Improving a minibinder against the acyltransferase YncA

The target is the L-amino acid N-acyltransferase YncA from Bacillales.

Target sequence: MRLNIRFVPVEPADLDTVQDIVNSNTAYNLMENGRPERSREELLEQLSPDQHSLLIRLDGRAIGLLQYLDENPKDGYPWLGLLMIHDRLKGKGYGKAAYASYEQRLKQEGKQSVRIGVIPENEPAKRFWGSLGFQYYATKLANIGIEVDCYEKAL

Starting binder sequence: SDDAAYALTPEQERQAAAILEAVRRENGDGRLSMRQMWREAIRRFVALLRARGMKDEETLRRRREAAVFFFARRLRPLRPELKEELRRALAQ

The two are predicted to dock like this:
């Protein structure tokens, strides 16, 4: 059965839903900045125009958040900044299906590869991206005092 | 309605658009990043609403949230496929 995944832009009316998705991901939030949840103000900052912010919907239901750059100013590549599924919906293949839908858009746009950054301590994320064919190429400083492991997949 | 709580009025949209244009003009040398312009536009818009007498903090919060998205959409670069479509339209 194929999953009906759609991406729709985040709107102001979606903010409670987005905050619920983000704050359900306690372990990621702790790894990223040491706190289990984001305040509304932190959430609004995360939704800055630096990247696209889209709800991931399955059969009309919001299940996750997708954030990406068409071209990262540092290297000119497409950059997938966040693929996050609500914690209670994990383990159902939704992350893989959402990635596949995103990858198909990139291929249709003629992109030749895509890059991601993974927090070094996030072993589950490394296994997930590795299983999708992403390959490590560098460790870089993303923010003050934080390193990320960078991966790339040829499309 | 709930939509009205998250919408800018036509006058507020005009004011927000004028603020963004001013921020863009002032950034002609490119010293501010897109995120910095976004923050500055939001700050000016909230200050304008307060100066115009908006006292209700919940209404201010909702208008600020609407402005967050209003400015983000107008600052975000065109997607490559949209740039190509626009280029073709302008060449005709």
């Amino acid at each position: 059965m194929r999953l009906n995944i759609r991406f729709v832009p985040v709107e102001p009316a979606d903010l409670d839903t987005v905050q619920d998705i983000v704050n359900s991901n306690t372990a990621y939030n702790l790894m990223e900045n040491g706190r289990p949840e984001r305040s509304r103000e932190e959430l609004l900052e995360q939704l800055s125009p630096d990247q696209h912010s889209l709800l991931i919907r399955l059969d009309g239901r919001a299940i996750g958040l997708l954030q990406y750059l068409d071209e990262n100013p540092k290297d000119g590549y497409p950059w997938l900044g966040l693929l996050m599924i609500h914690d209670r919906l994990k383990g159902k293949g939704y992350g893989k299906a959402a990635y596949a839908s995103y990858e198909q858009r990139l291929k249709q746009e003629g992109k030749q590869s895509v890059r991601i950054g993974v927090i070094p301590e996030n072993e589950p994320a490394k296994r997930f991206w590795g299983s999708l064919g992403f390959q490590y190429y560098a460790t870089k400083l993303a923010n003050i005092g934080i390193e990320v492991d960078c991966y790339e997949k040829a499309l | 309605s709930d939509d009205a709580a998250y919408a800018l009025t036509p006058e507020q949209e005009r004011q927000a658009a004028a603020i963004l244009e001013a921020v863009r003009r002032e950034n002609g040398d490119g010293r501010l990043s897109m995120r910095q312009m976004w923050r500055e536009a939001i700050r000016r818009f909230v200050a304008l609403l307060r100066a115009r007498g908006m006292k209700d903090e919940e209404t201010l919060r909702r208008r600020r949230e609407a402005a967050v998205f209003f400015f983000a959409r107008r600052l975000r670069p065109l997607r490559p496929e949209l740039k190509e479509e626009l280029r073709r339209a302008l060449a005709q």

All structures and binding outcomes here are computational estimates, and none has been measured.

The first mutant of the binder is A5E/E81Q. A5, in a loop, has no stable target contact, while E81 in helix 3 lies near the like-charged target E109. Predicted affinity increases, and this mutant becomes the parent for further changes. E5 remains free of the target, Q81 only grazes E109, and binder R79 is no longer close to target R105. Relief of charge repulsion is a plausible cause, though neither mutation is tested alone.

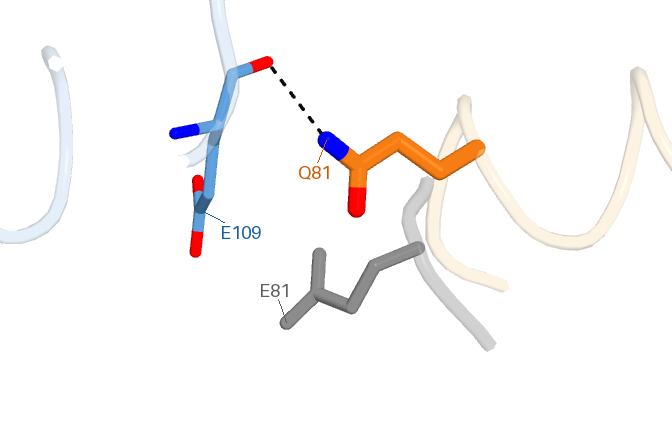
E81Q beside target E109, with the old side chain in gray, the new one in orange and the target in blue. These views use one predicted model apiece and draw its polar contacts as dashes; the discussion ignores those that don't recur across predictions.

F71Y adds a hydroxyl to a helix 3 residue that has no lasting contact with the target. It is predicted to weaken binding greatly, so the parent stays. Y71 finds no partner either, and binder R79 returns to the vicinity of target R105. That repulsion may contribute, but the contacts hardly explain so large a loss.

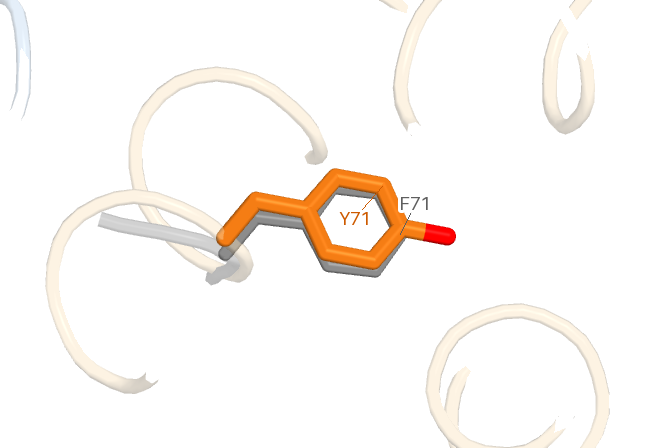
F71Y, with no target residue near enough to draw.

E65Y/A66K/F69R/R76S alters helix 3. In the parent, E65 forms a salt bridge with target R40 and rests against L15 and L44, while A66 brushes target P12. F69 covers target V10, E11, P12 and L15, and R76 leans on target H52. The combination is computed to be very unfavorable and is dropped. No reliable bound arrangement emerges. Losing the salt bridge and putting positive charges on a largely nonpolar patch could both be responsible.

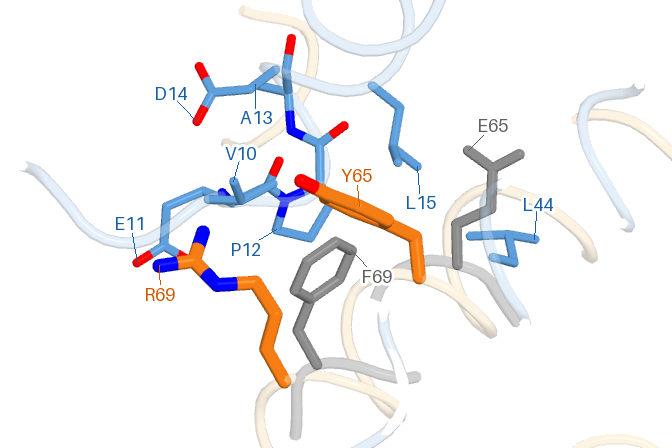
E65Y and F69R laid onto the parent's pose, with target V10, E11, P12, A13, D14, L15 and L44.

In D3L/R35F/E65D/Q81M, loop residue D3 and helix residue Q81 start with only glancing contacts, to target A13 and E109, while E65 pairs with target R40. R35, in helix 2, forms salt bridges with target E45 and D50 and hydrogen bonds to S48 and the E45 backbone. Predicted affinity decreases sharply, and the parent is kept. The mutant cannot be placed with confidence. Phenylalanine cannot supply arginine's polar bonds, and the shorter aspartate may reach R40 poorly, but their effects cannot be separated.

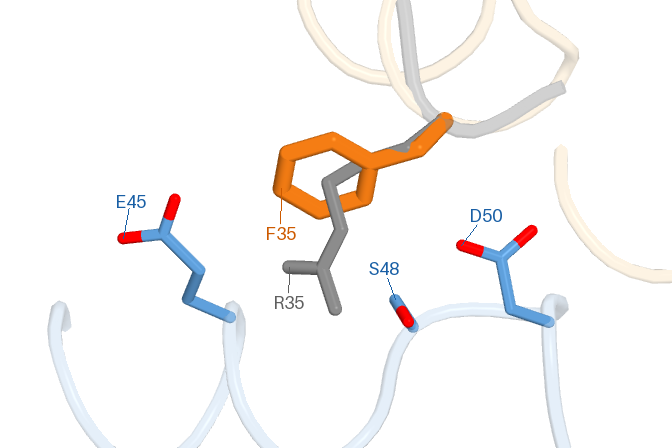
R35F with target E45, S48 and D50.

W38Q/R63K/A66Y/L75I replaces the helix 2 tryptophan that lies across target E45, L47, S48 and P49. In helix 3, R63 has no regular partner, A66 skims target P12, and L75 meets target P49. This set is predicted to be highly damaging and is discarded. Its binding position is uncertain. Loss of the broad indole surface is a reasonable suspect, although the other mutations may share the blame.

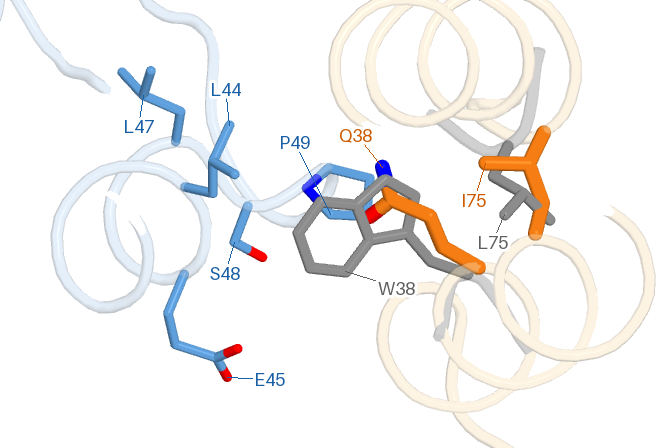
W38Q and L75I with target L44, E45, L47, S48 and P49.

Y6F/E65A/A72F/R76D changes the loop tyrosine that sits on target P12 and A13, along with E65, A72 and R76, whose target partners include R40, P49 and H52, respectively. The mutant is far inferior by the score, leaving the parent in place. There is no trustworthy pose to inspect. Alanine cannot keep the salt bridge to R40, and phenylalanine at binder position 72 may crowd P49.

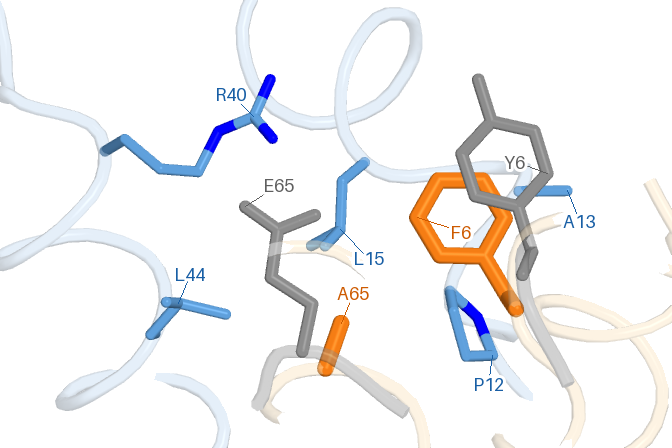
E65A and Y6F laid onto the parent's pose, with target P12, A13, L15, R40 and L44.

R35K keeps the positive charge of the residue bonded to target E45, S48 and D50. It is predicted to weaken binding, so arginine stays. K35 still touches these residues and retains the salt bridge to E45, but the bridge to D50 and the hydrogen bonds disappear. Charge alone seems insufficient here: arginine's flat, branched guanidinium group can engage several oxygens over a wider span than lysine's single amine.

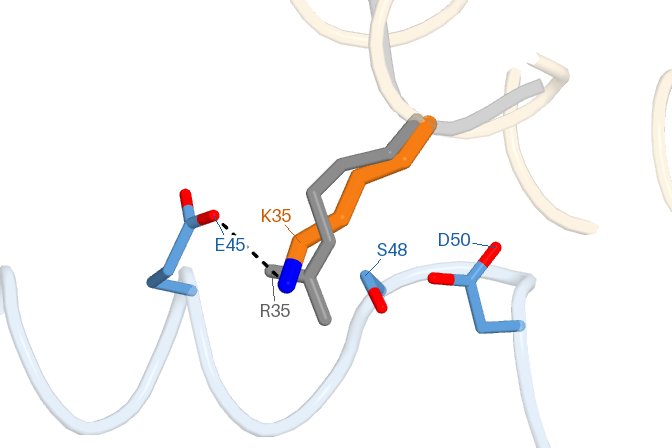
R35K with target E45, S48 and D50.

Y6M/A66Y/A72D/Q81S involves Y6, which lies on target P12 and A13, and A72, which lies on target P49. A66 and Q81 lightly touch target P12 and E109, respectively. The mutations are computed to be strongly unfavorable and are not kept. Y66 packs against P12 and D72 against P49, but M6 and S81 are disengaged. The binder also shifts: its W38 leaves target L47, its L75 leaves P49, and its R62 approaches the like-charged target R40. A carboxylate against the nonpolar proline ring and the lost tyrosine contact are both possible causes.

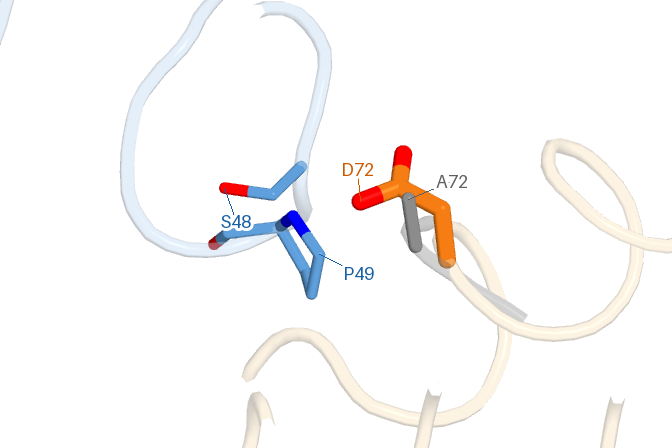
A72D with target S48 and P49.

R73A/R79H replaces two helix 3 arginines, the first salt-bridged to target E11 and the second just reaching target D70. The pair is predicted to be tolerated, with essentially no change, and the parent is retained. A73 loses touch with the target, whereas H79 rests on target E109 and hydrogen bonds to it. The gain may offset the loss, or neither may matter much.

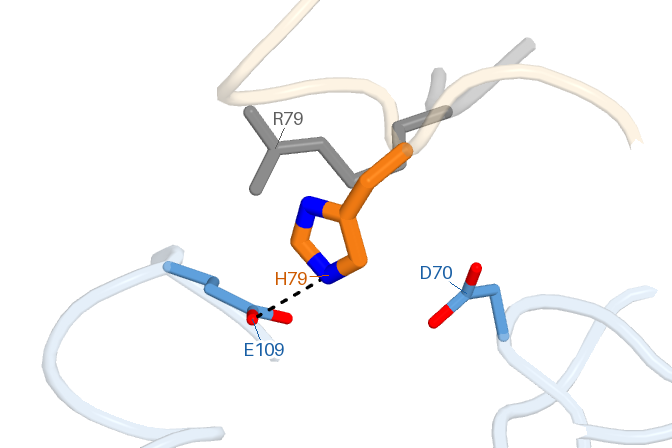
R79H with target D70 and E109.

Next comes D3N/V68E/F69M/R76K. Binder D3 grazes target A13, V68 packs against target L44, F69 covers the target patch around P12 and L15, and R76 contacts target H52. Predicted affinity decreases greatly, and the mutant is set aside. No convincing complex is modelled. Pressing a charged glutamate against leucine is probably costly, though that mutation is not isolated.

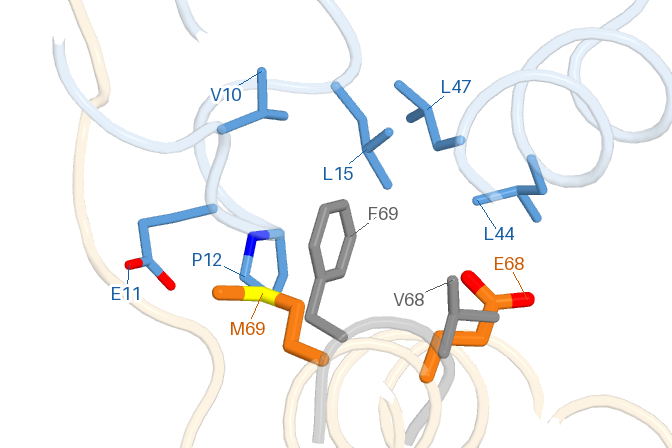
F69M and V68E laid onto the parent's pose, with target V10, E11, P12, L15, L44 and L47.

F69I puts a smaller, branched side chain in place of the ring lying on target V10, E11, P12 and L15. This mutation is predicted to strengthen binding and joins the parent. I69 keeps all but the V10 contact. Binder A66 now settles on P12 and binder R73 hydrogen bonds to the V10 backbone, although R35 loses its bond to the backbone of target E45. A compact hydrophobic residue may let its helix 3 neighbors sit closer to the target.

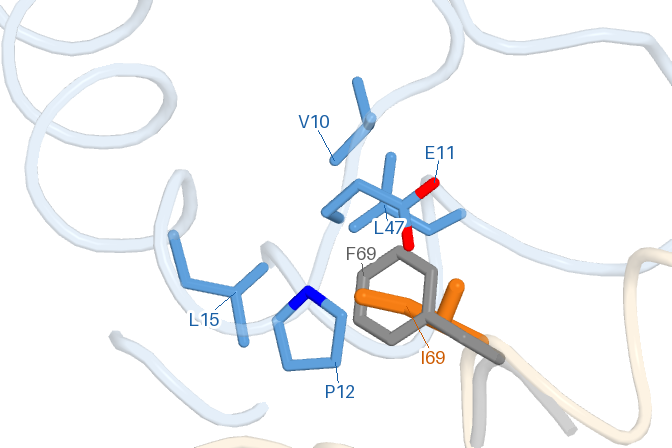
F69I with target V10, E11, P12, L15 and L47.

W38Q/E65Q changes both the tryptophan spanning target E45, L47, S48 and P49 and the glutamate that pairs with target R40 beside L15 and L44. The result is far inferior by the score, and the parent stands. Where this mutant would sit is unclear. Glutamine lacks both the ring surface of tryptophan and the charge of glutamate, and either deficit could account for the decline.

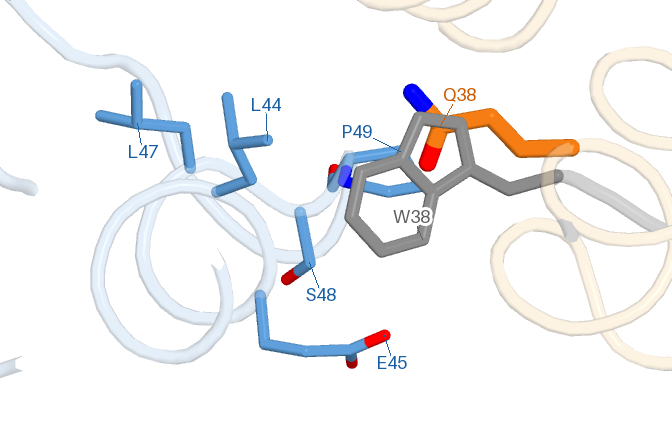
W38Q laid onto the parent's pose, with target L44, E45, L47, S48 and P49.

K55T/P77D/R79E/L86A alters a loop lysine and three helix 3 residues. Of these, only R79 reaches the target, faintly, at D70. The set is predicted to be advantageous and is carried forward. None of the new residues makes a stable target contact. Elsewhere, binder R35 regains its bond to the backbone of target E45, I69 picks up target V10, and R76 hydrogen bonds to the backbone of target P49. The benefit appears indirect, perhaps through a small adjustment of helix 3, and cannot be assigned to one mutation.

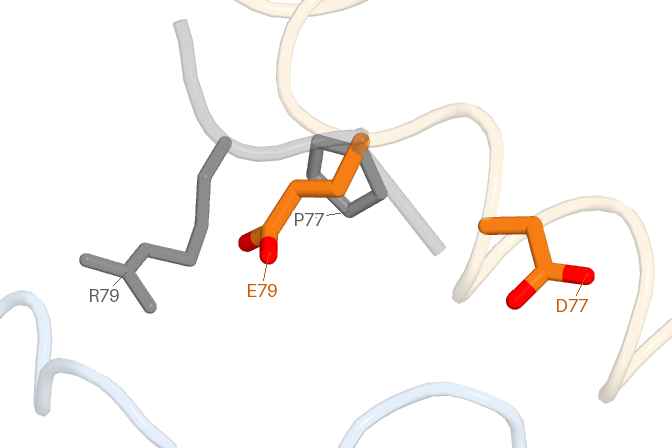
R79E and P77D with the previous binder laid onto the new pose and no target residue near enough to draw.

A72W exchanges the methyl group facing target P49 for an indole. It is computed to be highly unfavorable, so alanine remains. Yet W72 touches target S48, P49, H52 and S53 and hydrogen bonds to the backbone at L47, S48 and Q51. Meanwhile, binder R73 loses its bond to target V10, and binder E79 nears the like-charged target D70. The bulky ring may disturb how the helix sits, a reminder that added contacts need not mean a better fit.

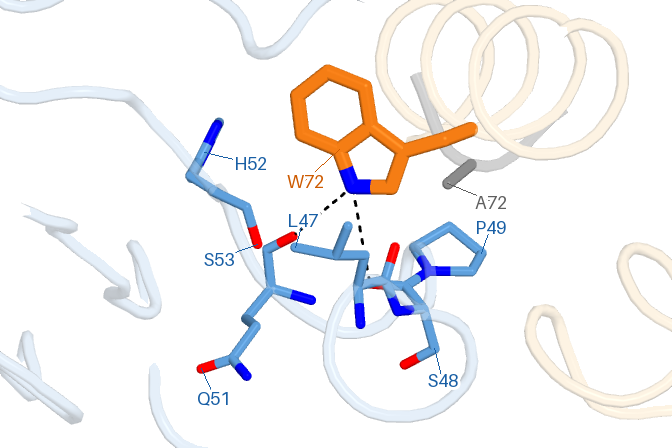
A72W with target L47, S48, P49, Q51, H52 and S53.

I69F/L75I restores phenylalanine where isoleucine touches target V10, E11 and P12, and changes the leucine on target P49. Predicted affinity decreases, and the parent is kept. F69 additionally reaches target L15 and L47, I75 keeps P49, and binder R76 gains bonds to target H52 and D70. However, binder E65 no longer packs against target R40, A66 leaves P12, and R73 loses its bond to V10. This largely reverses the gains seen with F69I and suggests the ring holds its neighbors away, although L75I may contribute.

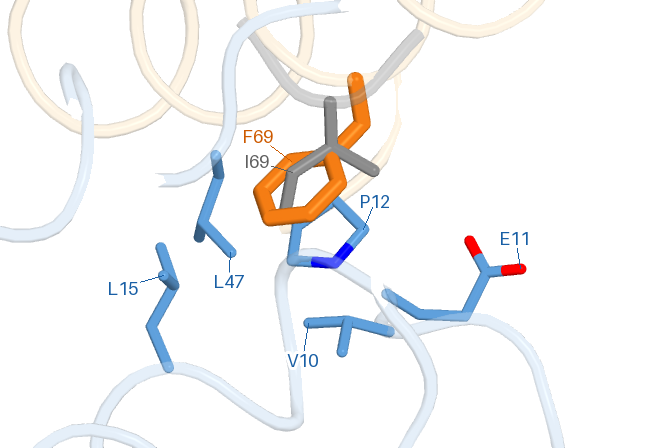
I69F with target V10, E11, P12, L15 and L47.

The best design overall is A5E/K55T/F69I/P77D/R79E/E81Q/L86A. It is far superior to the starting binder by the score, and its interface is predicted with confidence.

Final sequence: SDDAEYALTPEQERQAAAILEAVRRENGDGRLSMRQMWREAIRRFVALLRARGMTDEETLRRRREAAVIFFARRLRDLEPQLKEEARRALAQ

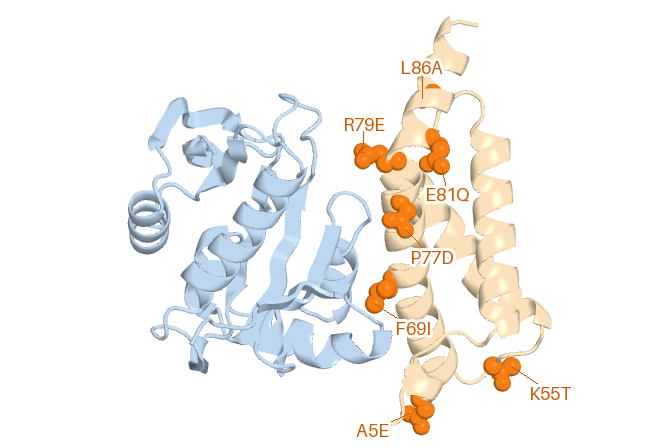
The final complex, with the target in pale blue, the binder in pale orange and side chains that differ from the start as orange spheres.

Against YncA, the predictions favor a binder whose helices 2 and 3 combine nonpolar packing with complementary charges. In helix 2, they prefer arginine to lysine at position 35, facing target E45 and D50. The best design also keeps W38 across target L47 to P49, M34 on P49, and R39 paired with target E45.

In helix 3, the clearest predicted preferences are compact isoleucine at position 69, over target V10 to P12, and small alanine at position 72, against target P49. Around them, nonpolar V68 and L75 meet target L44 and P49, while R64, E65 and R73 pair with target E41, R40 and E11. R76 lies along target P49 to H52, and loop residue Y6 covers target P12 and A13. Every mutant that replaces W38 or E65 is predicted to bind far more weakly, though neither is changed alone.

The predictions argue against bulk at binder position 72 and tyrosine at 71. More tentatively, they disfavor charged side chains at binder positions 68, 69 and 72, and like charges close to target R105 and E109.